Engineer: The target is a DUF892 family protein from Chitinophagaceae: MTEEDARFYRLAALLNEAILHDFESVVRLLYRVDVPEKKVRAALAENNADAGTVLARLLLEREREKAASRARYRMPDEDIPEDERW

The starting antibody Fv is: VH: EVQLVESGGGLVKPGGSLRLSCAASGFTFSNYYMNWVRQAPGKGLEWVGRIESKASGAPTDYAAPVKGRFTISRDDSKNTLYLQMNSLKSEDTAVYYCTTLSINLLTLELSSYWGQGTLVTVSS VL: QSVLTQPPSVSGAPGQRVTISCTGSSSNSVRPNYLYWYQQLPGTAPKLIIYGGIIRASGVPDRFSASKSGPSASLAITGLQAEDEADYYCQSALLGPSIVFVFGTGTKVTVL

The predicted pose of the binder on its target:
Amino acid sequence: MTEEDARFYRLAALLNEAILHDFESVVRLLYRVDVPEKKVRAALAENNADAGTVLARLLLEREREKAASRARYRMPDEDIPEDERW
Amino acid sequence: EVQLVESGGGLVKPGGSLRLSCAASGFTFSNYYMNWVRQAPGKGLEWVGRIESKASGAPTDYAAPVKGRFTISRDDSKNTLYLQMNSLKSEDTAVYYCTTLSINLLTLELSSYWGQGTLVTVSS
Amino acid sequence: QSVLTQPPSVSGAPGQRVTISCTGSSSNSVRPNYLYWYQQLPGTAPKLIIYGGIIRASGVPDRFSASKSGPSASLAITGLQAEDEADYYCQSALLGPSIVFVFGTGTKVTVL
């Protein structure tokens, strides 16, 4: 199992846990990483996977999009807040 | 360091009542759901119930054997979790633990915290 | 009624591998993504060793591993050591309108 796969499974498990009892922390994370609520709702409606897995995919996908944008524009790391990189 | 300390256990007759307390320290108690778990002597673990954070409206859920007899509450100003036990039966004899999980979505960490337990004996 | 069945006991010599099953009843659907394993040493409170069905808790040695498939889960301990002698419990959440947790029946691990 790759290091990236292990991170994914851990994030998904933690999101499933937080959905049970600290949903506000999930909302804050999605907002901080800039995952649109519309995209979240669409992904949850379309997938048979559990909510934590769906959200983890969206969060990591968004982080990859940010990394790709930074590489194209050669932006310094200080231009991306730590909380948005996750 | 995080600590959970239960108190209030003791000997009580069937049909009686008892209130347990769980004093919490080392974390922001108001942000956390809390559980009660019990273990009869020589037996396995049994989930008793849960109370969510006050921000979530502090909803509670209970295991079937205690529903209607036990009430979980919290006082966030005192960092204290309570278990009010009414109509006690001999099968409620157990060590009672308070426990929670701490989640940090930014560091991807989860920790479990348990108290030492307090013994409740229900006997004639 | 218990939803999660475990063997009452398993044993192994030091250095060996033991496994503990945790099997749900089809009549009591459980939430597969809320699966935990706990270790309880004699005279102590339980300690979380696995969450999310497969993720080791912080500080837990990698000789502890877990897997899940359908209604069944398994905890494996390789390189068995004397300090692993303890009771082990799985725990999950029942499917339904309320979030209700349930512990497995428990397994005593004996190191020979």

Analyst: All structures here are modeled, so every effect on binding is a prediction, not a measurement.

Engineer: Numbering each chain sequentially, the first round changes light I to V at position 54. What happens?

Analyst: Predicted binding is essentially unchanged. Light I54, in CDR-L2, rests against target Y9, while the shorter valine makes no lasting contact. That touch seems to contribute little, and the starting design remains the parent sequence.

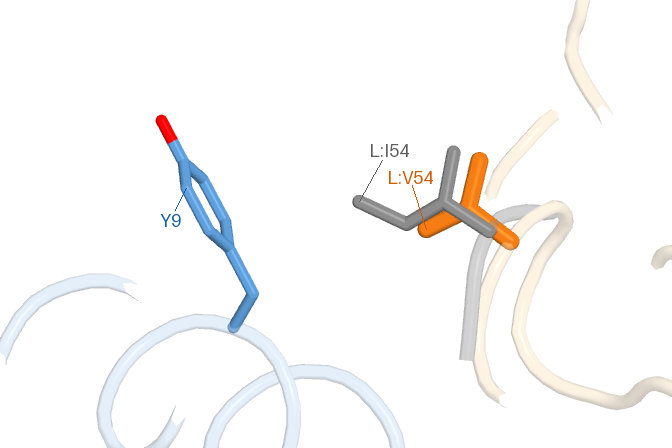
Light I to V at position 54 beside target Y9, with the old side chain gray, the new one orange and target residues blue. These views use one predicted model apiece and draw its polar contacts as dashes; a bond that most other predictions lack is treated as absent in the text.

Engineer: What about heavy I to L at position 103?

Analyst: Predicted affinity falls, so isoleucine stays. From CDR-H3 it lies against target L14, E17, A18 and H21, whereas leucine keeps only A18, and heavy L105 loses its own contact with that alanine. The side chains are equal in size, so branching probably matters in this pose.

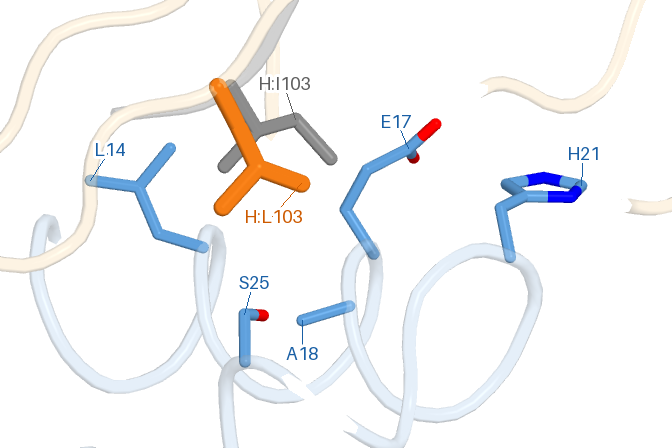
Heavy I to L at position 103, with target L14, E17, A18 and H21.

Engineer: Next come heavy L to E at position 108, light V to G at position 30 and light N to F at position 33.

Analyst: Predicted binding is improved, and all three enter the parent sequence. Heavy E108 keeps leucine's contacts with target L11 and L14 and adds salt bridges to R7 and R10. In CDR-L1, F33 still meets target D50 but loses asparagine's hydrogen bond, and position 30 has no stable contact either way. Charge pairing is a plausible cause, though this round doesn't isolate it.

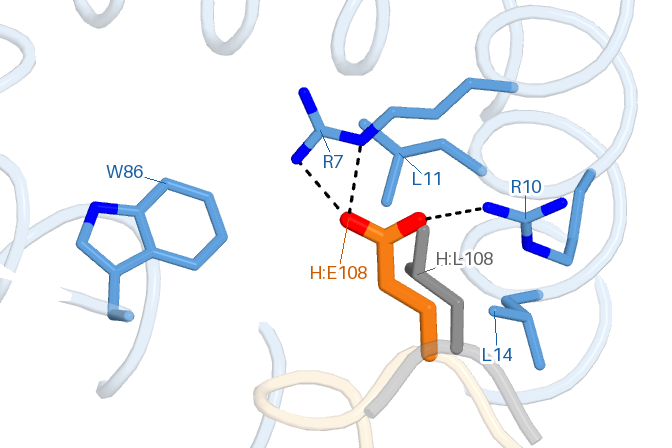
Heavy L to E at position 108, with target R7, R10, L11 and L14.

Engineer: How do heavy E to P at position 109, light Y to H at position 34 and light F to M at position 101 fare?

Analyst: Predicted affinity falls sharply, and they are dropped. In the parent sequence, light Y34 contacts target N16 and L20, light F101 contacts L20, and heavy E109 only grazes L14. The variant has no reliable modeled placement. Proline might distort CDR-H3, but any of these mutations could be responsible.

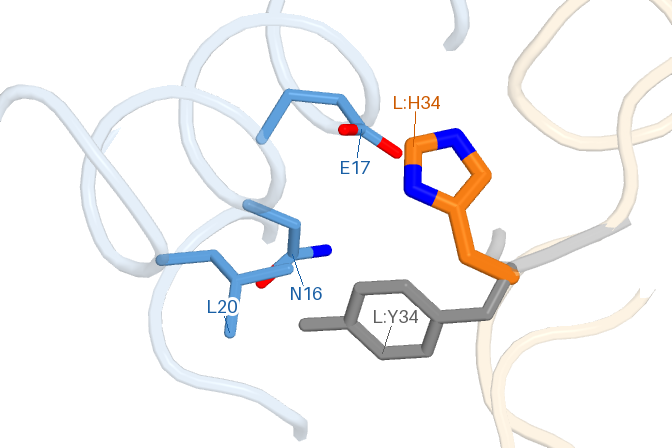
Light Y to H at position 34, overlaid on the earlier pose beside target N16, E17 and L20.

Engineer: And light Y to P at position 34, alone?

Analyst: Predicted binding is about the same, and tyrosine stays. Proline keeps the contact with target L20 and gives up N16, while light Y36 gains a hydrogen bond to target H21. The aromatic ring appears dispensable at this stage.

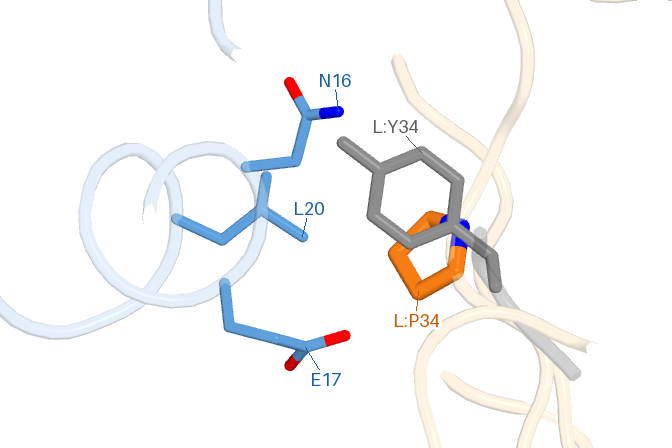
Light Y to P at position 34, with target N16, E17 and L20.

Engineer: Now the heavy chain takes N to D at position 31, L to Y at position 105 and L to G at position 106.

Analyst: Predicted binding is greatly reduced, so none is kept. Heavy L105 normally nestles among target L14, L15, A18, S25, V26 and L29, heavy L106 leans on R32, and heavy N31 skims D22, E24 and R28. Tyrosine may be too bulky for that largely nonpolar pocket, but the variant's pose is uncertain and the mutations can't be separated.

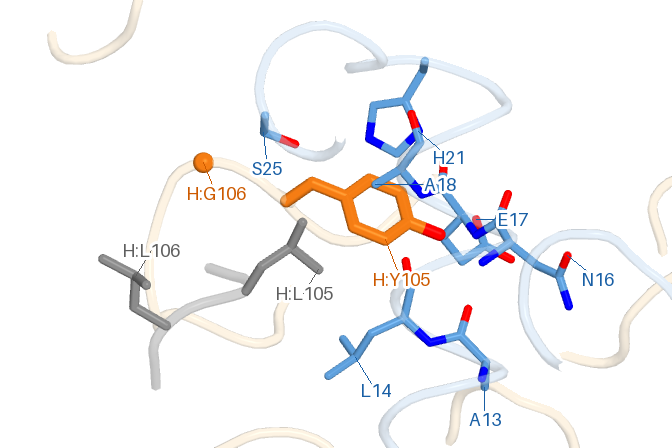
Heavy L to Y at position 105 and L to G at position 106, overlaid on the earlier pose near target L14, A18 and S25.

Engineer: What follows from heavy L to I at position 101, light Y to F at position 36 and light Y to V at position 51?

Analyst: A steep fall in predicted affinity, and the parent sequence stands. Light Y36 hydrogen-bonds to target E17, light framework residue Y51 covers A13 and L14, and heavy L101 hardly reaches E17. Phenylalanine lacks the hydroxyl and valine offers less surface. Either could matter, but no dependable pose emerges to show it.

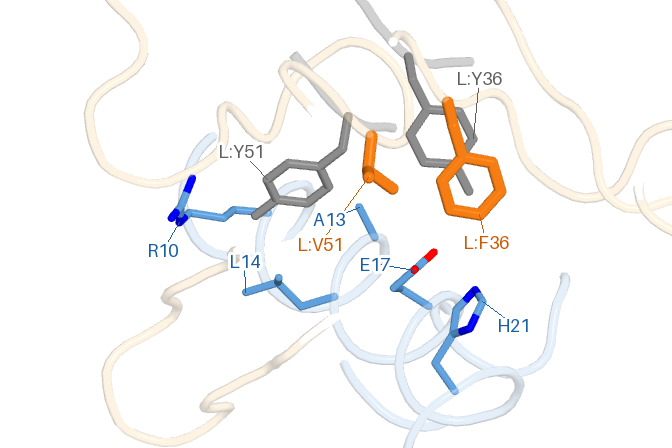
Light Y to F at position 36 and Y to V at position 51, with target A13, L14 and E17.

Engineer: Take heavy Y to G at position 33, E to Q at position 52 and L to F at position 110.

Analyst: Predicted binding is reduced, and the set is discarded. Glycine nearly abandons tyrosine's packing against target H21, heavy Q52 stays marginal, and heavy F110 meets target L14 and E17 just as leucine does. Contacts elsewhere come and go. Uncovering H21 may contribute, though that isn't tested alone.

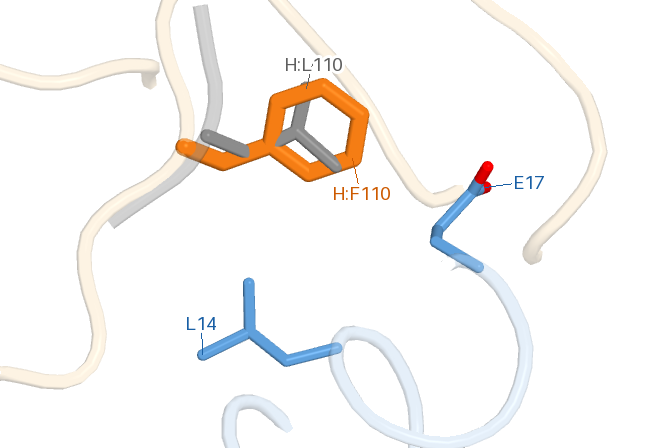
Heavy L to F at position 110, with target L14 and E17.

Engineer: What does heavy L to E at position 106 do?

Analyst: It leaves predicted affinity roughly level and isn't adopted. Glutamate lies against target R32 as leucine does and adds a salt bridge. The cost of stripping water from the charges may offset their attraction.

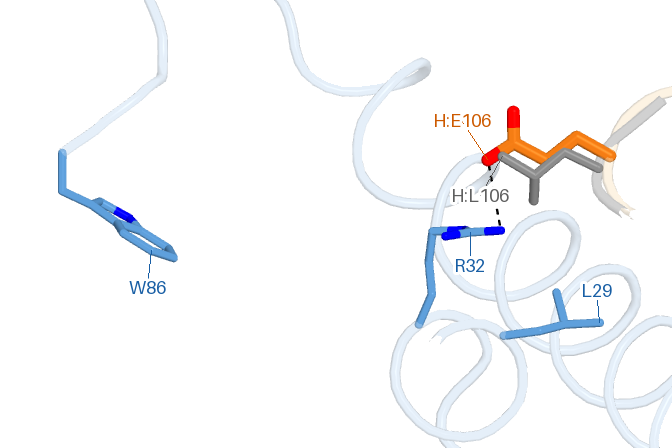
Heavy L to E at position 106, with target L29, R32 and W86.

Engineer: And heavy Y to L at position 33?

Analyst: Predicted binding is effectively unchanged, so the parent sequence keeps tyrosine. Leucine preserves this CDR-H1 contact with target H21 and also reaches L20, suggesting that a sizable nonpolar side chain can stand in for the ring.

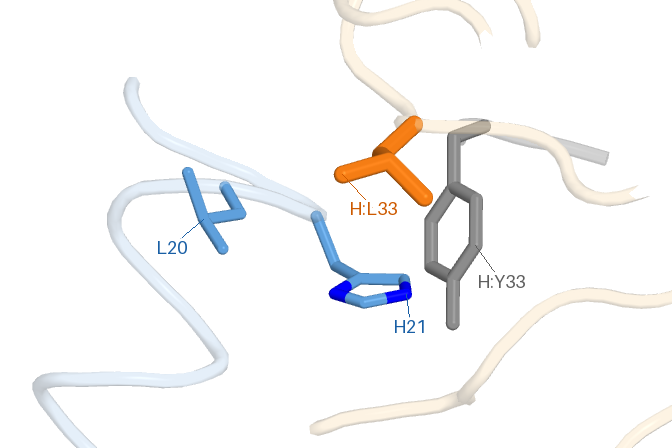
Heavy Y to L at position 33, with target L20 and H21.

Engineer: How about heavy L to D at position 101?

Analyst: Predicted affinity falls, and leucine is retained. It only brushes target E17, but aspartate puts a negative charge close to that glutamate. Repulsion is the likely explanation, so even a marginal contact can restrict which chemistry fits.

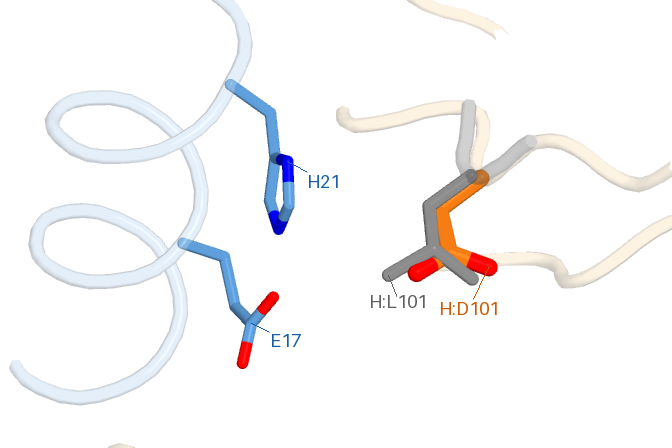
Heavy L to D at position 101, with target E17 and H21.

Engineer: This round combines heavy Y to I at position 32, light G to F at position 52 and light I to D at position 99.

Analyst: Predicted affinity rises, making this the parent sequence. Where glycine scarcely meets target A13, light F52 spreads from CDR-L2 over Y9, A13, L14 and E17, with a backbone hydrogen bond to Y9. Light D99 gives up isoleucine's contact with target L20, and heavy position 32 has no steady partner before or after. The pose shifts: heavy E52 gains a hydrogen bond to target H21, while heavy E108 loses its salt bridge to R10. The new ring is a candidate cause, but the round tests all three together.

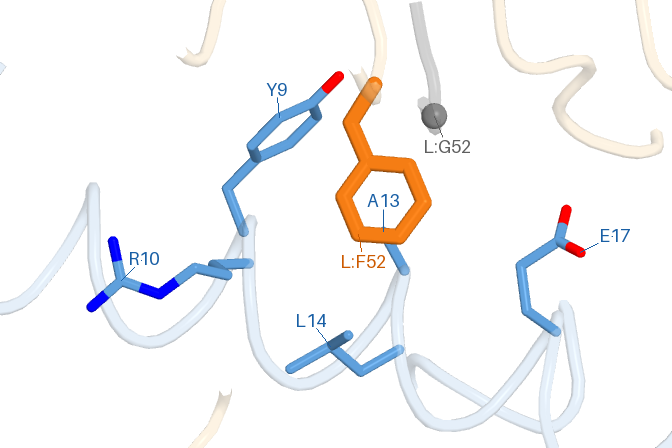
Light G to F at position 52, with target Y9, A13, L14 and E17.

Engineer: What comes of heavy E to F at position 109?

Analyst: Predicted binding is severely reduced, so glutamate stays. It makes only glancing contact with target L14, and the variant can't be placed with confidence. The contacts don't explain the loss, though an effect on CDR-H3 shape is possible.

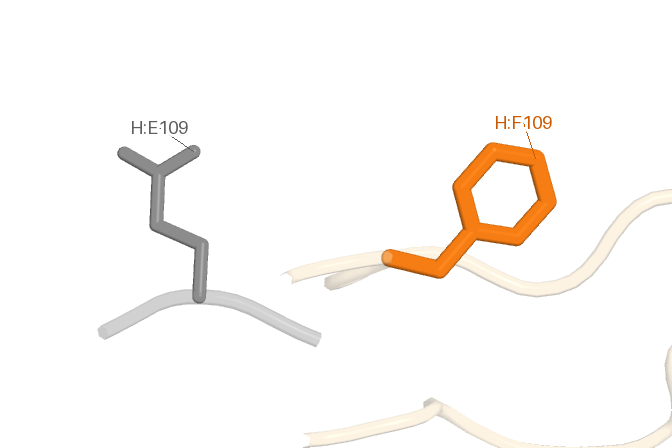
Heavy E to F at position 109, overlaid on the earlier pose, with no target residue near enough to draw.

Engineer: And light I to F at position 55?

Analyst: Predicted binding is improved, and the mutation is carried forward. Phenylalanine keeps isoleucine's contacts with target Y9 and R10 and extends to A6. Light Y51 and F52 now meet R10 too, although some contacts disappear, including F52's packing against Y9. The larger ring probably covers this helical stretch more fully.

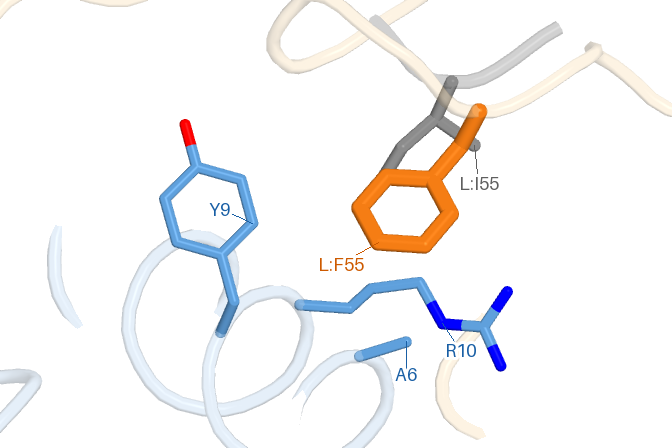
Light I to F at position 55, with target A6, Y9 and R10.

Engineer: How does heavy I to L at position 103 behave in this parent sequence?

Analyst: Predicted binding is about unchanged this time, and isoleucine remains. Leucine loses target L14 but holds E17 and A18. In the earlier round it keeps only A18, so its cost seems to depend on the surrounding interface.

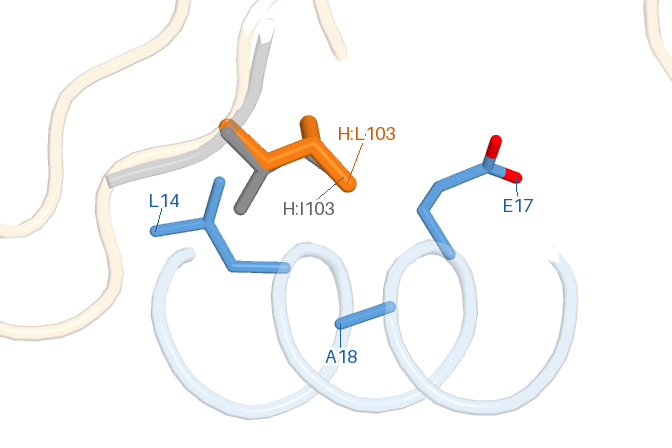
Heavy I to L at position 103, with target L14, E17 and A18.

Engineer: What about light F to G at position 52?

Analyst: Predicted affinity falls steeply, so phenylalanine is kept. Glycine merely grazes target A13, losing the packing across R10, A13, L14 and E17 and the backbone hydrogen bond to Y9. New heavy-chain contacts around target L20 and H21 don't compensate. This reversal isolates light F52 as a major contributor to predicted binding.

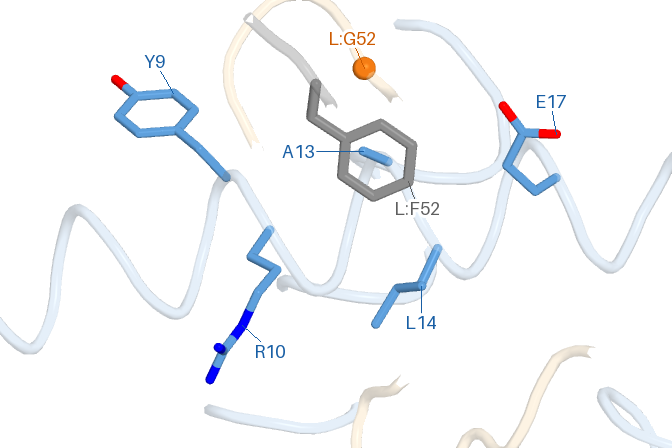
Light F to G at position 52, with target Y9, R10, A13, L14 and E17.

Engineer: Next are heavy E to H at position 52, heavy L to I at position 105 and light F to I at position 52.

Analyst: Predicted binding is strongly reduced, and none is adopted. Heavy H52 still hydrogen-bonds to target H21, now to its backbone. Heavy I105 loses target A18, S25 and V26, and light I52 retains only A13 and L14. Thinner packing at both sites may be responsible, but the individual shares are unknown.

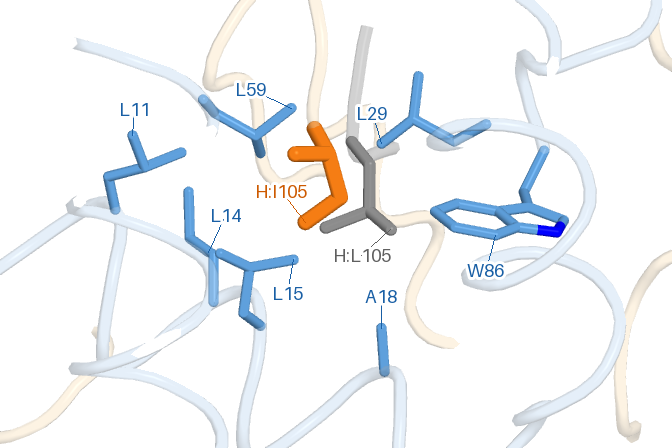
Heavy L to I at position 105, with target L14, L15, A18 and L29.

Engineer: And heavy E to L at position 108, heavy E to D at position 109 and light P to L at position 32?

Analyst: Predicted affinity falls, leaving the parent sequence in place. Heavy L108 contacts target L11 and L14 but forfeits the salt bridge to R7. Light L32 loses proline's contact with target D50, and heavy D109, like glutamate, just skims L14. This fits a useful charge pair at R7 without proving it.

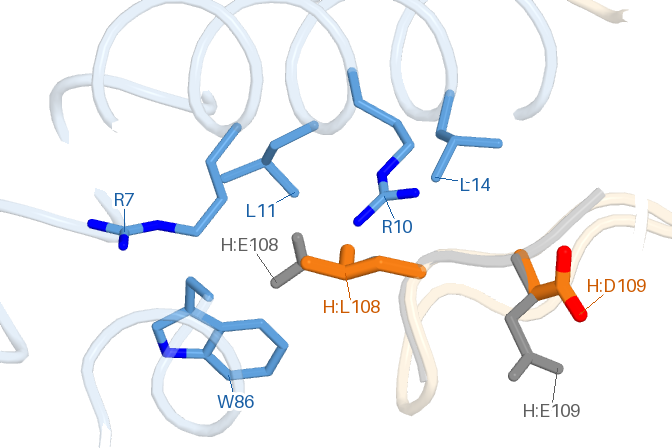
Heavy E to L at position 108 and E to D at position 109, with target R7, R10, L11 and L14.

Engineer: Which design comes out best overall?

Analyst: The one carrying heavy I32 and E108 with light G30, F33, F52, F55 and D99. Its predicted binding is greatly improved over the start, and its interface is modeled with confidence: VH: EVQLVESGGGLVKPGGSLRLSCAASGFTFSNIYMNWVRQAPGKGLEWVGRIESKASGAPTDYAAPVKGRFTISRDDSKNTLYLQMNSLKSEDTAVYYCTTLSINLLTEELSSYWGQGTLVTVSS VL: QSVLTQPPSVSGAPGQRVTISCTGSSSNSGRPFYLYWYQQLPGTAPKLIIYFGIFRASGVPDRFSASKSGPSASLAITGLQAEDEADYYCQSALLGPSDVFVFGTGTKVTVL

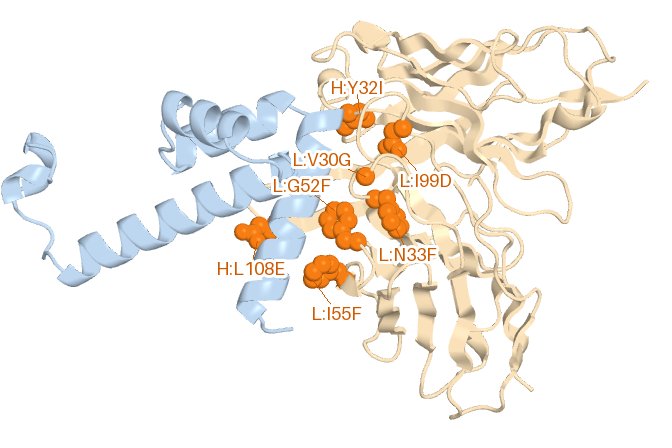
The whole final complex, with the target pale blue, the binder pale orange and side chains that differ from the start as orange spheres.

Engineer: So what does this target want from a binder?

Analyst: The predictions favor broad packing along the target's helical surface from A6 to H21. Phenylalanines at light positions 52 and 55 have the clearest support. On the heavy chain, they favor isoleucine at 103 against target L14, E17 and A18, with leucine tolerated only in the later setting, and tyrosine or leucine at 33 against target H21. Heavy leucine at 105 in the nonpolar pocket and glutamate at 108 beside target R7 also look preferable, though that evidence comes from combined mutations.

They argue against glycine at light 52, an acid at heavy 101 near target E17, and phenylalanine in place of heavy E109. Replacing light Y36 and Y51 together also looks risky. An added salt bridge isn't enough by itself, since the one to target R32 brings no clear predicted gain.